Heavy-chain mutations in an antibody Fv against a RelE/ParE family toxin

The starting design was an antibody Fv whose heavy-chain CDRs sat against a largely helical face of a type II toxin-antitoxin system RelE/ParE family toxin from Flavobacteriales. All structures and binding outcomes here are computed predictions, not measurements.

Target sequence: MYNYDLSEQAKIDLLRIYEYGIGQFGLDQADKYFDMMHDCFNKIAKNPYLFPLASNIKSNYYKCVCGIDTIYYKVVTNGVIITTIVGRQDFEIQNLVH

Starting design: VH: QVQLVQSGAEVKKPGASVKVSCKGSGYNFTFSIMHWVRQAPGQRLEWIGEIFPKVDLTKYNQKFKGRVTLTVDISASTAYMELSSLRSEDTAVYYCARRDLERYGLGALDIWGQGTLVTVSS VL: DVVMTQSPLSLPVTPGEPASISCRSSQSLLDSDGNTYLNWYLQKPGQSPQLLIYGASNRASGVPDRFSGSGSGTDFTLKISRVEAEDVGVYYCMQTLEYPPTFGQGTKVEIK

Structure prediction before any mutation:
């Protein structure tokens, strides 16, 4: 079974995403999105080669779309390293606005 | 009631280490970032570093990198600052301060501990 | 590091009169997100700092409306419309746009 580790940059990205989610959608929605991100990390660790190569990065880098963000990771001897999380921080709120 | 309670004053010799604790209560410890700030006699406030407990993310003022370590014990709702290789100029009051992720924003530190005097003297 | 400069460093005041404290940063504190990353604190005698103003102009909860903040870019002002005895202490501005966060020297407000 593969494990995942978060790089320093991935932790920074998670904080940014979490804080943005709190400000835009409230704590409950931000928590749900945070949990979904960790579910995506676990999915990556379980099947590291299931997802596409990141063609604009080195050959051992991969990407996984998770919500409105893209998780970048690399495969290493003992699992995966989540390297960056990139996406749109301005959630378009057509589905969340009343 | 939201509160940060710090450990008591310390007297240390040069070259020693000190570990200051900061216990949070009245809020969810993981919904905030804990900052550490010090104030030497007659000097301005000086930022030491911060820790986000939810992913164990730390940032340090480069002035202290290599000598400062920030840690948390989430189950005890307690943050720790350890400063090593103490010098006389490290004599200061050390504060923990909360940045709440829901309230205010913009890096505001809305709750501060009472401060811990660390005296470094030979 | 972003240098924060306060003036005056000492401000004796008469109760009931207005007071004004200036803070200048060595670079703009306005970010591309439209927010201004400047906060104000009061440290009363024998106490830890307390938040007064965040984002240059927003009062924290429980802060009396005699306190107001203004300014943008590099120049900021904290005003007290009518100084009261409990307003004595040292006032600090703080920037949080760039690491490391940095503070001004402090302005000591005292009753003359």
């Amino acid at each position: 079974m593969y494990n995942y580790d978060l790089s320093e940059q991935a932790k920074i990205d998670l904080l940014r995403i979490y804080e943005y989610g709190i400000g835009q959608f409230g704590l409950d929605q931000a928590d749900k999105y945070f949990d979904m991100m960790h579910d995506c990390f676990n999915k990556i660790a379980k099947n590291p080669y299931l997802f596409p190569l990141a063609s604009n990065i080195k050959s051992n880098y991969y990407k996984c779309v998770c919500g409105i963000d893209t998780i970048y990771y690399k495969v290493v001897t003992n699992g995966v390293i989540i390297t960056t999380i990139v996406g749109r921080q301005d959630f378009e709120i057509q589905n969340l606005v009343h | 009631q939201v509160q940060l309670v710090q450990s008591g004053a310390e007297v240390k010799k040069p070259g020693a280490s000190v570990k200051v604790s900061c216990k949070g209560s009245g809020y969810n410890f993981t919904f905030s970032i804990m900052h550490w700030v010090r104030q030497a006699p007659g000097q301005r406030l000086e930022w030491i570093g911060e820790i986000f407990p939810k992913v164990d993310l730390t940032k340090y003022n480069q002035k202290f990198k290599g000598r400062v370590t920030l840690t948390v014990d989430i189950s005890a709702s307690t943050a720790y600052m350890e400063l090593s290789s103490l010098r006389s100029e490290d004599t200061a009051v050390y504060y923990c301060a909360r940045r709440d992720l829901e309230r205010y924003g913009l890096g505001a530190l809305d709750i501060w501990g009472q401060g811990t005097l660390v005296t470094v003297s030979s | 590091d972003v240098v924060m400069t306060q003036s005056p460093l000492s401000l004796p005041v008469t109760p009931g009169e207005p007071a004004s404290i200036s803070c200048r940063s060595s670079q703009s504190l306005l970010d591309s997100d439209g927010n201004t990353y400047l906060n104000w604190y009061l440290q009363k005698p024998g106490q830890s700092p307390q938040l007064l103003i965040y984002g240059a102009s927003n009062r924290a909860s429980g802060v009396p409306d005699r306190f107001s903040g203004s300014g943008s870019g590099t120049d900021f002002t904290l005003k007290i419309s009518r100084v009261e005895a409990e307003d004595v202490g040292v006032y600090y501005c703080m920037q949080t746009l760039e690491y490391p966060p940095t503070f001004g020297q402090g302005t000591k407000v005292e009753i003359k």

Residues are numbered sequentially along each chain. In CDR-H1, heavy Phe31 lay against target Leu27 and Asp31, and heavy Ile33 against target Leu15. In CDR-H2, heavy Phe52, Lys54, Val55 and Leu57 covered a patch formed by target Lys11, Ile12, Leu15, Tyr18 and Phe34. In CDR-H3, heavy Arg99 made a salt bridge with target Glu19, heavy Leu101 met target Leu15, Tyr18 and Glu19, and heavy Glu102 rested on target Ile22. Each mutant was compared with the parent sequence, meaning the best design up to that point.

1. In the heavy N28R/E102K mutant, predicted binding was stronger than in the parent sequence. Heavy Asn28 in CDR-H1 had no stable partner, whereas the longer, positive arginine formed a salt bridge with target Asp31. Heavy Lys102 kept the contact with target Ile22. Added positive charge plausibly suited this acidic region, though neither mutation was tested alone. Both were carried forward.

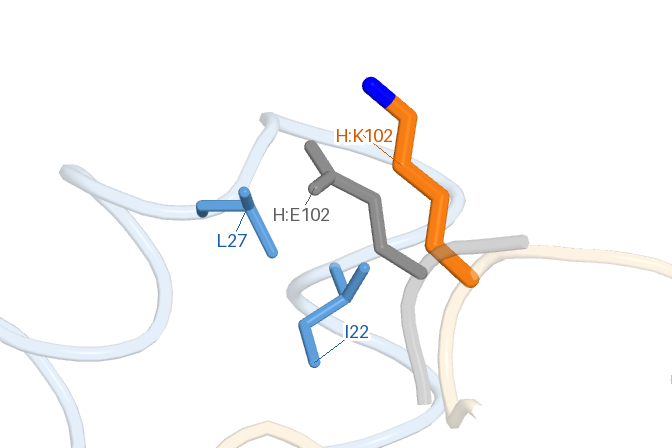
Heavy E102K beside target Ile22 and Leu27, with the old side chain in gray, the new one in orange and target residues in blue. Here and below, any dashes link polar atoms that lie close in one sampled model; the discussion ignores those that don't recur across predictions.

2. For heavy F31D/V55Q, the prediction was that binding worsened sharply. Heavy Phe31 had touched target Tyr18, Leu27 and Asp31, and heavy Val55 target Lys11, Leu14 and Phe34. The mutant could not be placed reliably, so its contacts are unknown. Repulsion from target Asp31, or a polar amide in a greasy patch, may have been responsible.

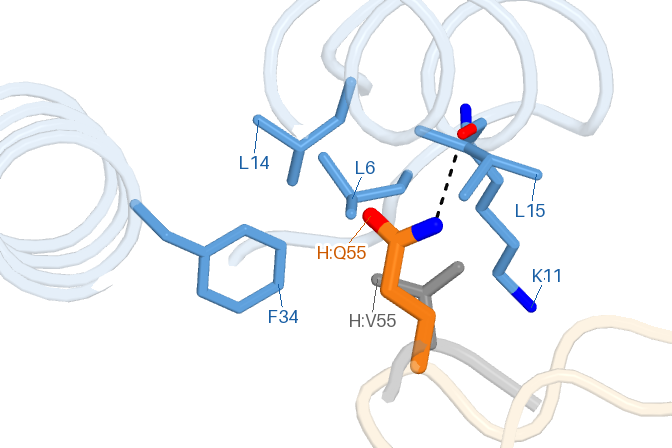
Heavy V55Q with target Lys11, Leu14, Phe34 and their neighbors.

3. Heavy F31S, assessed against the target, gave a large gain in predicted affinity. Serine kept the contact with target Leu27 and gave up those with Tyr18 and Asp31. Meanwhile, heavy Arg28 gained packing against target Leu27 and a salt bridge with target Asp28, and heavy Leu57 reached target Leu15. The bulky ring had probably kept its neighbors from settling in. F31S joined the parent sequence.

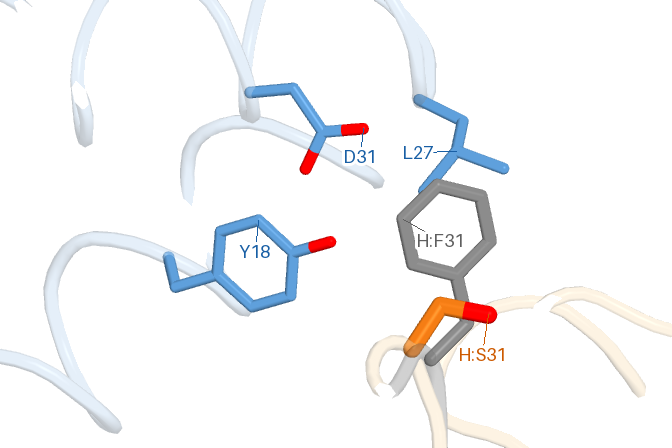
Heavy F31S with target Tyr18, Leu27 and Asp31.

4. In the heavy D56Y/R99S mutant, modelled binding was weaker than in the parent sequence. Tyrosine at heavy 56 in CDR-H2 only grazed target Lys11, as aspartate had. Heavy Ser99 lost the salt bridge with target Glu19, and heavy Ile33 and Leu57 both came away from target Leu15. Losing the charge pair is a reasonable suspect, but it was not isolated.

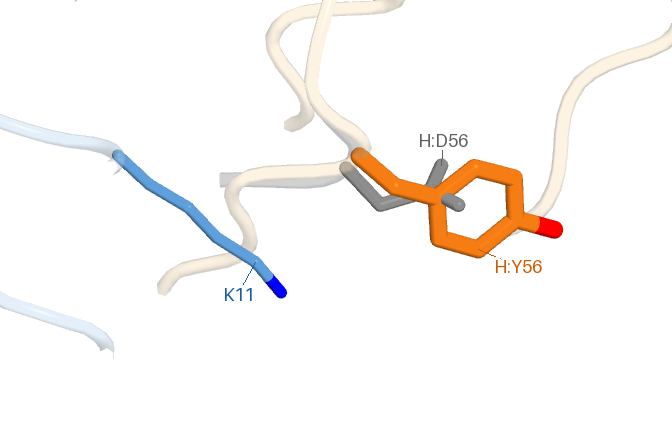
Heavy D56Y beside target Lys11.

5. With heavy I33F/L101V, computed binding worsened greatly. Heavy Leu101 had spanned target Leu15, Tyr18, Glu19 and Ile22, while the shorter valine reached only Glu19. Heavy Phe33 still met target Leu15, and heavy Ser31 gained a hydrogen bond to target Tyr18. The lost hydrophobic coverage probably outweighed that bond, although the larger ring may also have hurt.

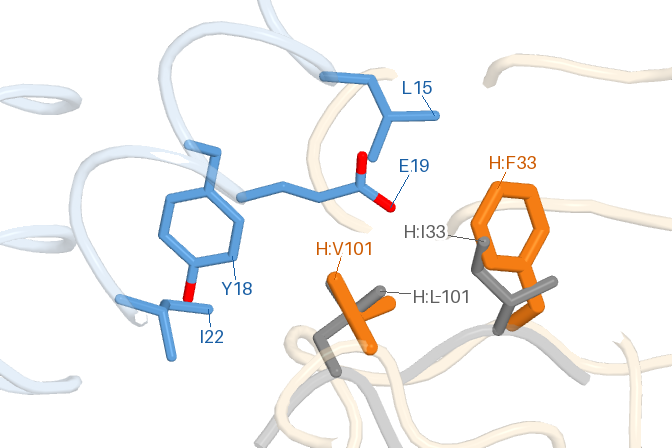
Heavy I33F/L101V with target Leu15, Tyr18, Glu19 and Ile22.

6. Heavy R28N/I33S showed a loss in predicted affinity. Heavy Asn28 stayed against target Leu27 but lacked the salt bridges with target Asp28 and Asp31, and the small, polar heavy Ser33 no longer held target Leu15. The pose shifted, separating heavy Phe52 from target Tyr18 and heavy Leu57 and Leu101 from target Leu15. A new backbone hydrogen bond between heavy Asp56 and target Lys11 apparently did not compensate.

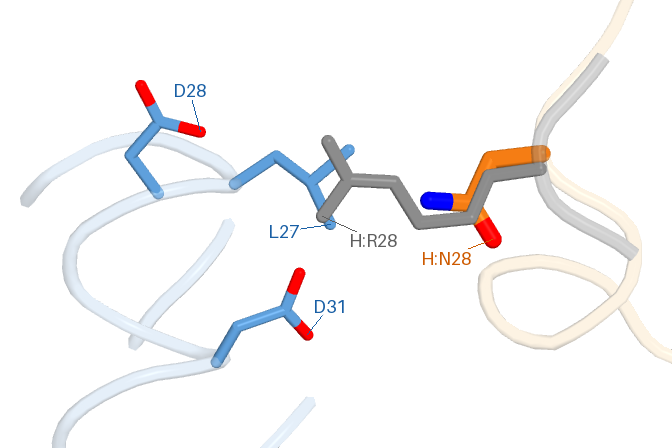
Heavy R28N with target Leu27, Asp28 and Asp31.

7. In the heavy V55D mutant, the hold on the target was predicted to be far weaker than in the parent sequence. Valine had nestled against target Lys11 and Phe34, with a backbone hydrogen bond to the lysine. No trustworthy pose emerged for the mutant. Burying a carboxylate in this mostly nonpolar spot was presumably too costly, even with a lysine nearby.

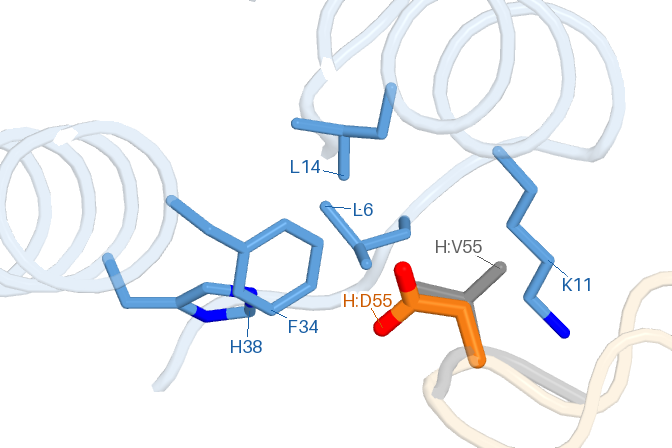
Heavy V55D laid onto the parent's pose, with target Lys11, Leu14, Phe34 and His38.

8. The predicted consequence of heavy T30F was much poorer binding. Heavy Thr30 in CDR-H1 had only brushed target Tyr18, and phenylalanine found no lasting contact, while heavy Asp56 gained a backbone hydrogen bond to target Lys11. These contacts do not explain so large a drop.

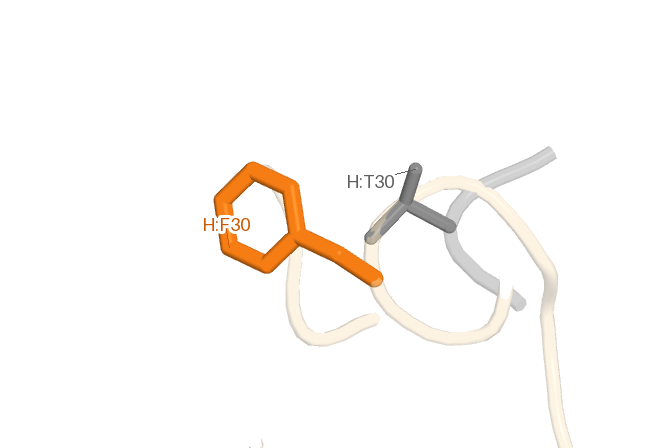
Heavy T30F, with no target residue near enough to be drawn.

9. Heavy S31A/D56E, modelled against the target, gave a gain in affinity. Serine had rested on target Leu27, whereas alanine lightly touched target Tyr18 and Leu27. Heavy Glu56 skimmed target Lys11, just as aspartate had. A methyl group may suit those nonpolar surroundings better than a hydroxyl, but the contacts neither explain the gain nor assign it to either mutation. Both were carried forward.

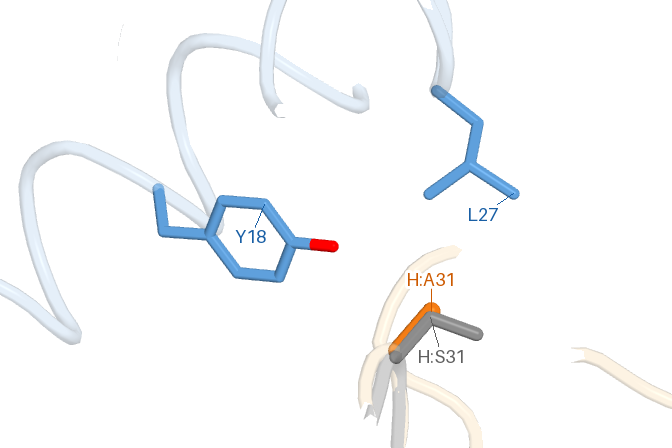
Heavy S31A with target Tyr18 and Leu27.

10. In the heavy V55A mutant, predicted binding was weaker than in the parent sequence. Alanine still touched target Lys11, but the backbone hydrogen bond to it and the contact with target Phe34 were gone. A lone methyl group seems too small to fill this site.

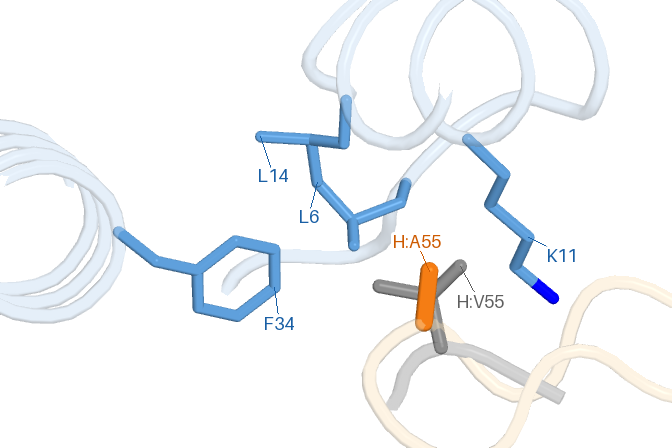
Heavy V55A with target Leu6, Lys11, Leu14 and Phe34.

11. For heavy R28F/K54L, computed binding fell steeply. The packing survived, with heavy Phe28 on target Leu27 and heavy Leu54 on target Tyr18 and Phe34. What disappeared were the salt bridges from heavy Arg28 to target Asp28 and Asp31, and from heavy Lys54 to target Asp31. Nonpolar contact apparently could not make up for removing both positive charges beside these aspartates.

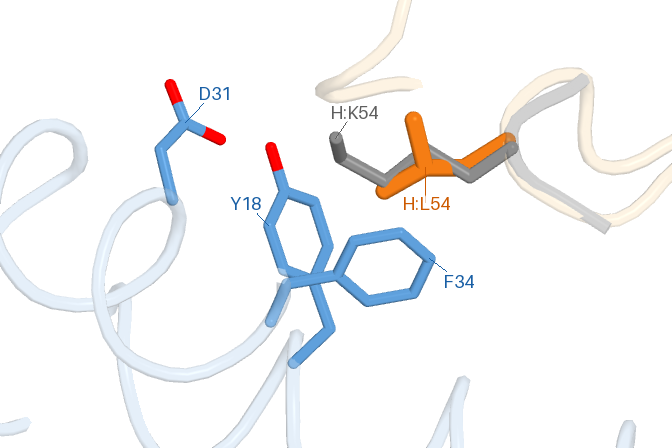
Heavy K54L with target Tyr18, Asp31 and Phe34.

12. Heavy R28L/K102F showed a large loss in predicted affinity. Heavy Leu28 kept none of arginine's contacts with target Leu27, Asp28 and Asp31. The Fv adopted a different pose, in which heavy 102 had left target Ile22 for target Leu6 and Lys11. With the whole arrangement changed, the loss cannot be pinned on either side chain.

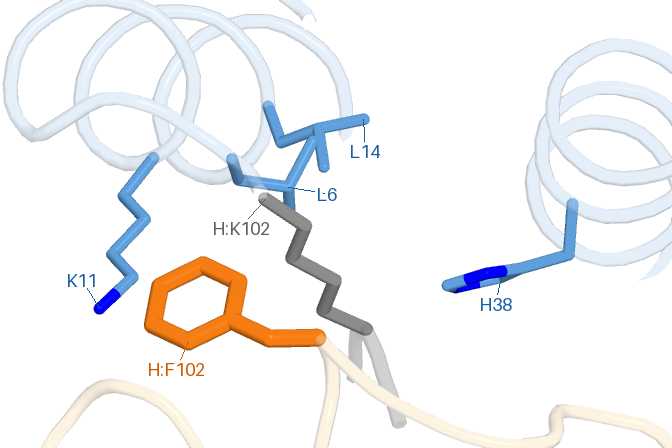
Heavy K102F with the parent laid onto the new pose, near target Leu6, Lys11, Leu14 and His38.

13. In the heavy L101K mutant, modelled binding was far weaker than in the parent sequence. Lysine retained contact with target Glu19 but abandoned target Leu15, Tyr18 and Ile22. This single mutation suggests that the position needs hydrophobic coverage of the helix, which a positive charge next to the glutamate could not replace.

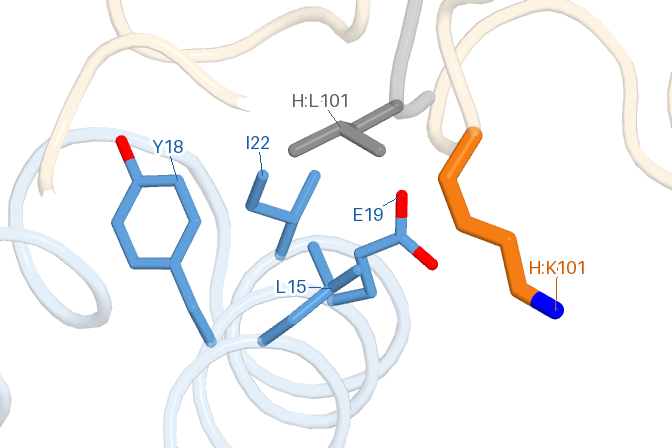
Heavy L101K with target Leu15, Tyr18, Glu19 and Ile22.

14. With heavy T30I/V55L, binding was predicted to worsen greatly. Heavy Ile30 grazed target Tyr18 much as threonine had. Heavy Leu55 kept target Lys11 and Phe34 and added Leu14, but lost the backbone hydrogen bond to Lys11. The longer side chain may have pushed the loop outward, although heavy 30 had already proved sensitive and could share the blame.

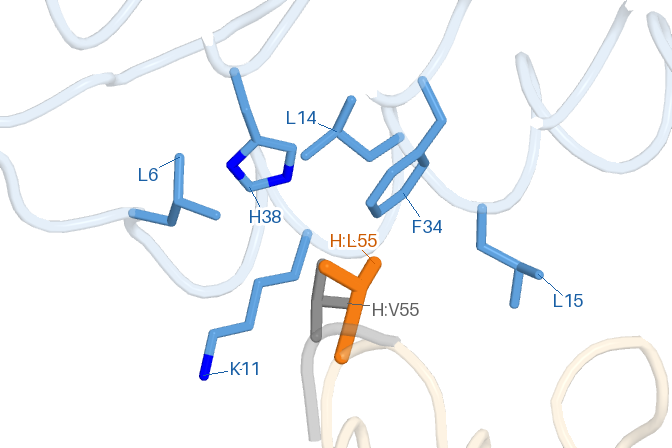
Heavy V55L with target Lys11, Leu14, Phe34 and surrounding residues.

15. Heavy R28N/L101F, assessed against the target, gave a large loss in computed affinity. Heavy Asn28 again kept target Leu27 while losing the salt bridges with target Asp28 and Asp31. Heavy Phe101 touched the same target residues as leucine. The missing charge, a poorer fit of the rigid ring, or both could account for the result.

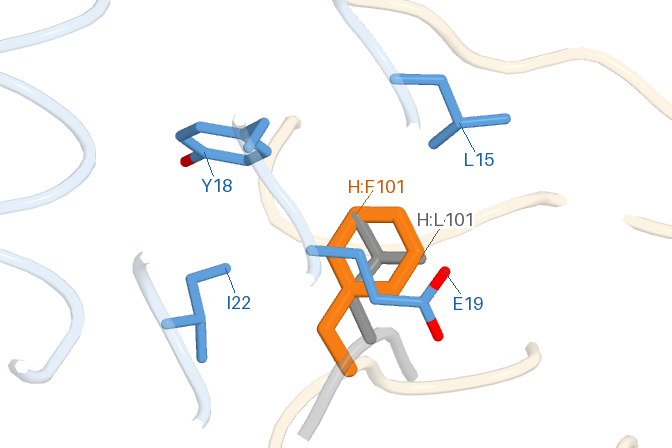
Heavy L101F with target Leu15, Tyr18, Glu19 and Ile22.

16. In the heavy A31I/L57A mutant, predicted binding was weaker than in the parent sequence. Heavy Ile31 pressed on target Leu27, which alanine had only brushed. Heavy Ala57 kept target Lys11 but lost Ile12, which heavy Lys59 picked up in a shifted pose. Salt bridges broke between heavy Arg28 and target Asp28, and between heavy Lys54 and target Asp31. Crowding at heavy 31 would fit the phenylalanine result, though shortening heavy 57 may also have contributed.

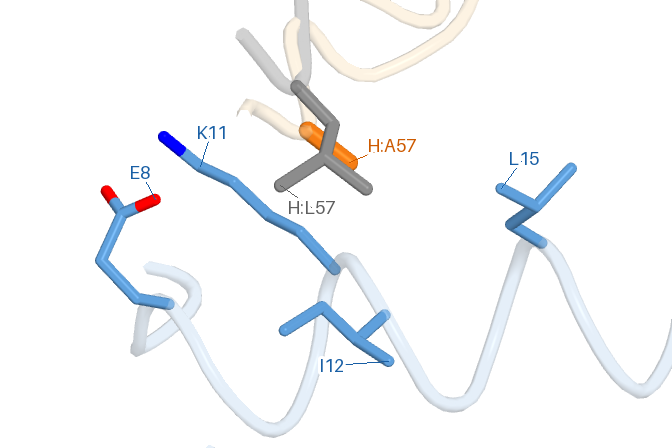
Heavy L57A with target Glu8, Lys11, Ile12 and Leu15.

17. For heavy R28T/I33L, predicted binding held at about the same level. Heavy Thr28 touched target Leu27 without arginine's salt bridges, heavy Leu33 kept the contact with target Leu15, and the pose shifted. Leucine or the new seating may have offset the lost charge, but the contacts do not show how. The parent sequence was retained.

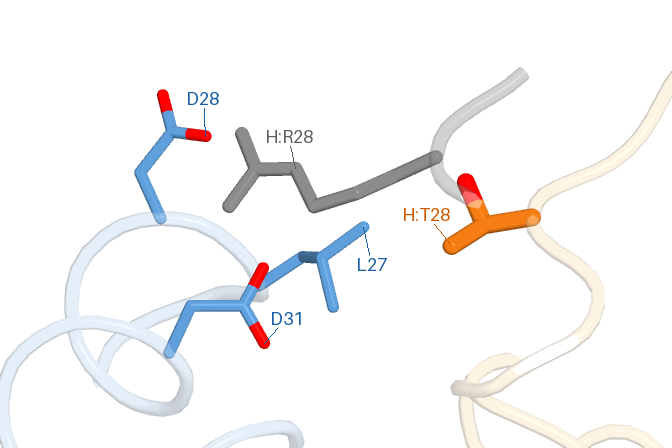
Heavy R28T with target Leu27, Asp28 and Asp31.

The best design overall was mutant 9, which carried heavy N28R/F31A/D56E/E102K relative to the start and was predicted to bind far better than it. Its interface was modelled with confidence, and its light chain was unchanged.

Final design: VH: QVQLVQSGAEVKKPGASVKVSCKGSGYRFTASIMHWVRQAPGQRLEWIGEIFPKVELTKYNQKFKGRVTLTVDISASTAYMELSSLRSEDTAVYYCARRDLKRYGLGALDIWGQGTLVTVSS VL: DVVMTQSPLSLPVTPGEPASISCRSSQSLLDSDGNTYLNWYLQKPGQSPQLLIYGASNRASGVPDRFSGSGSGTDFTLKISRVEAEDVGVYYCMQTLEYPPTFGQGTKVEIK

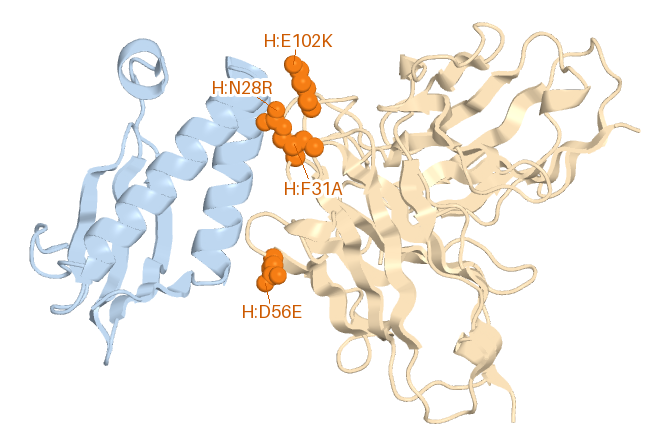
The whole final complex, with the target in pale blue, the binder in pale orange and side chains that differ from the start as orange spheres.

Against this target, the predictions favored closely fitted hydrophobic side chains on the helical face. The clearest cases were leucine at heavy 101, across target Leu15, Tyr18, Glu19 and Ile22, and valine at heavy 55, against target Lys11 and Phe34. Every mutant that changed either fared worse. Around them, heavy 33 accepted isoleucine or leucine on target Leu15, heavy Leu57 covered target Lys11 and Ile12, and heavy Phe52, which was never varied, lay on target Leu15 and Tyr18.

The predictions also favored positive charge facing target Asp28 and Asp31, supplied by heavy Arg28 and Lys54, although R28T/I33L showed that the arginine was replaceable in at least one setting. Next to these, heavy 31 did best when small, as alanine or serine. Heavy Lys102 and Glu56 arrived only in paired mutations, so their own value is uncertain. So is that of heavy Arg99, whose salt bridge was not among the final contacts.

On the modelled evidence, the things to avoid were charge at heavy 55 or 101, a change of size at either, bulky side chains at heavy 30 or 31, and removing the positive charges at heavy 28 and 54 together.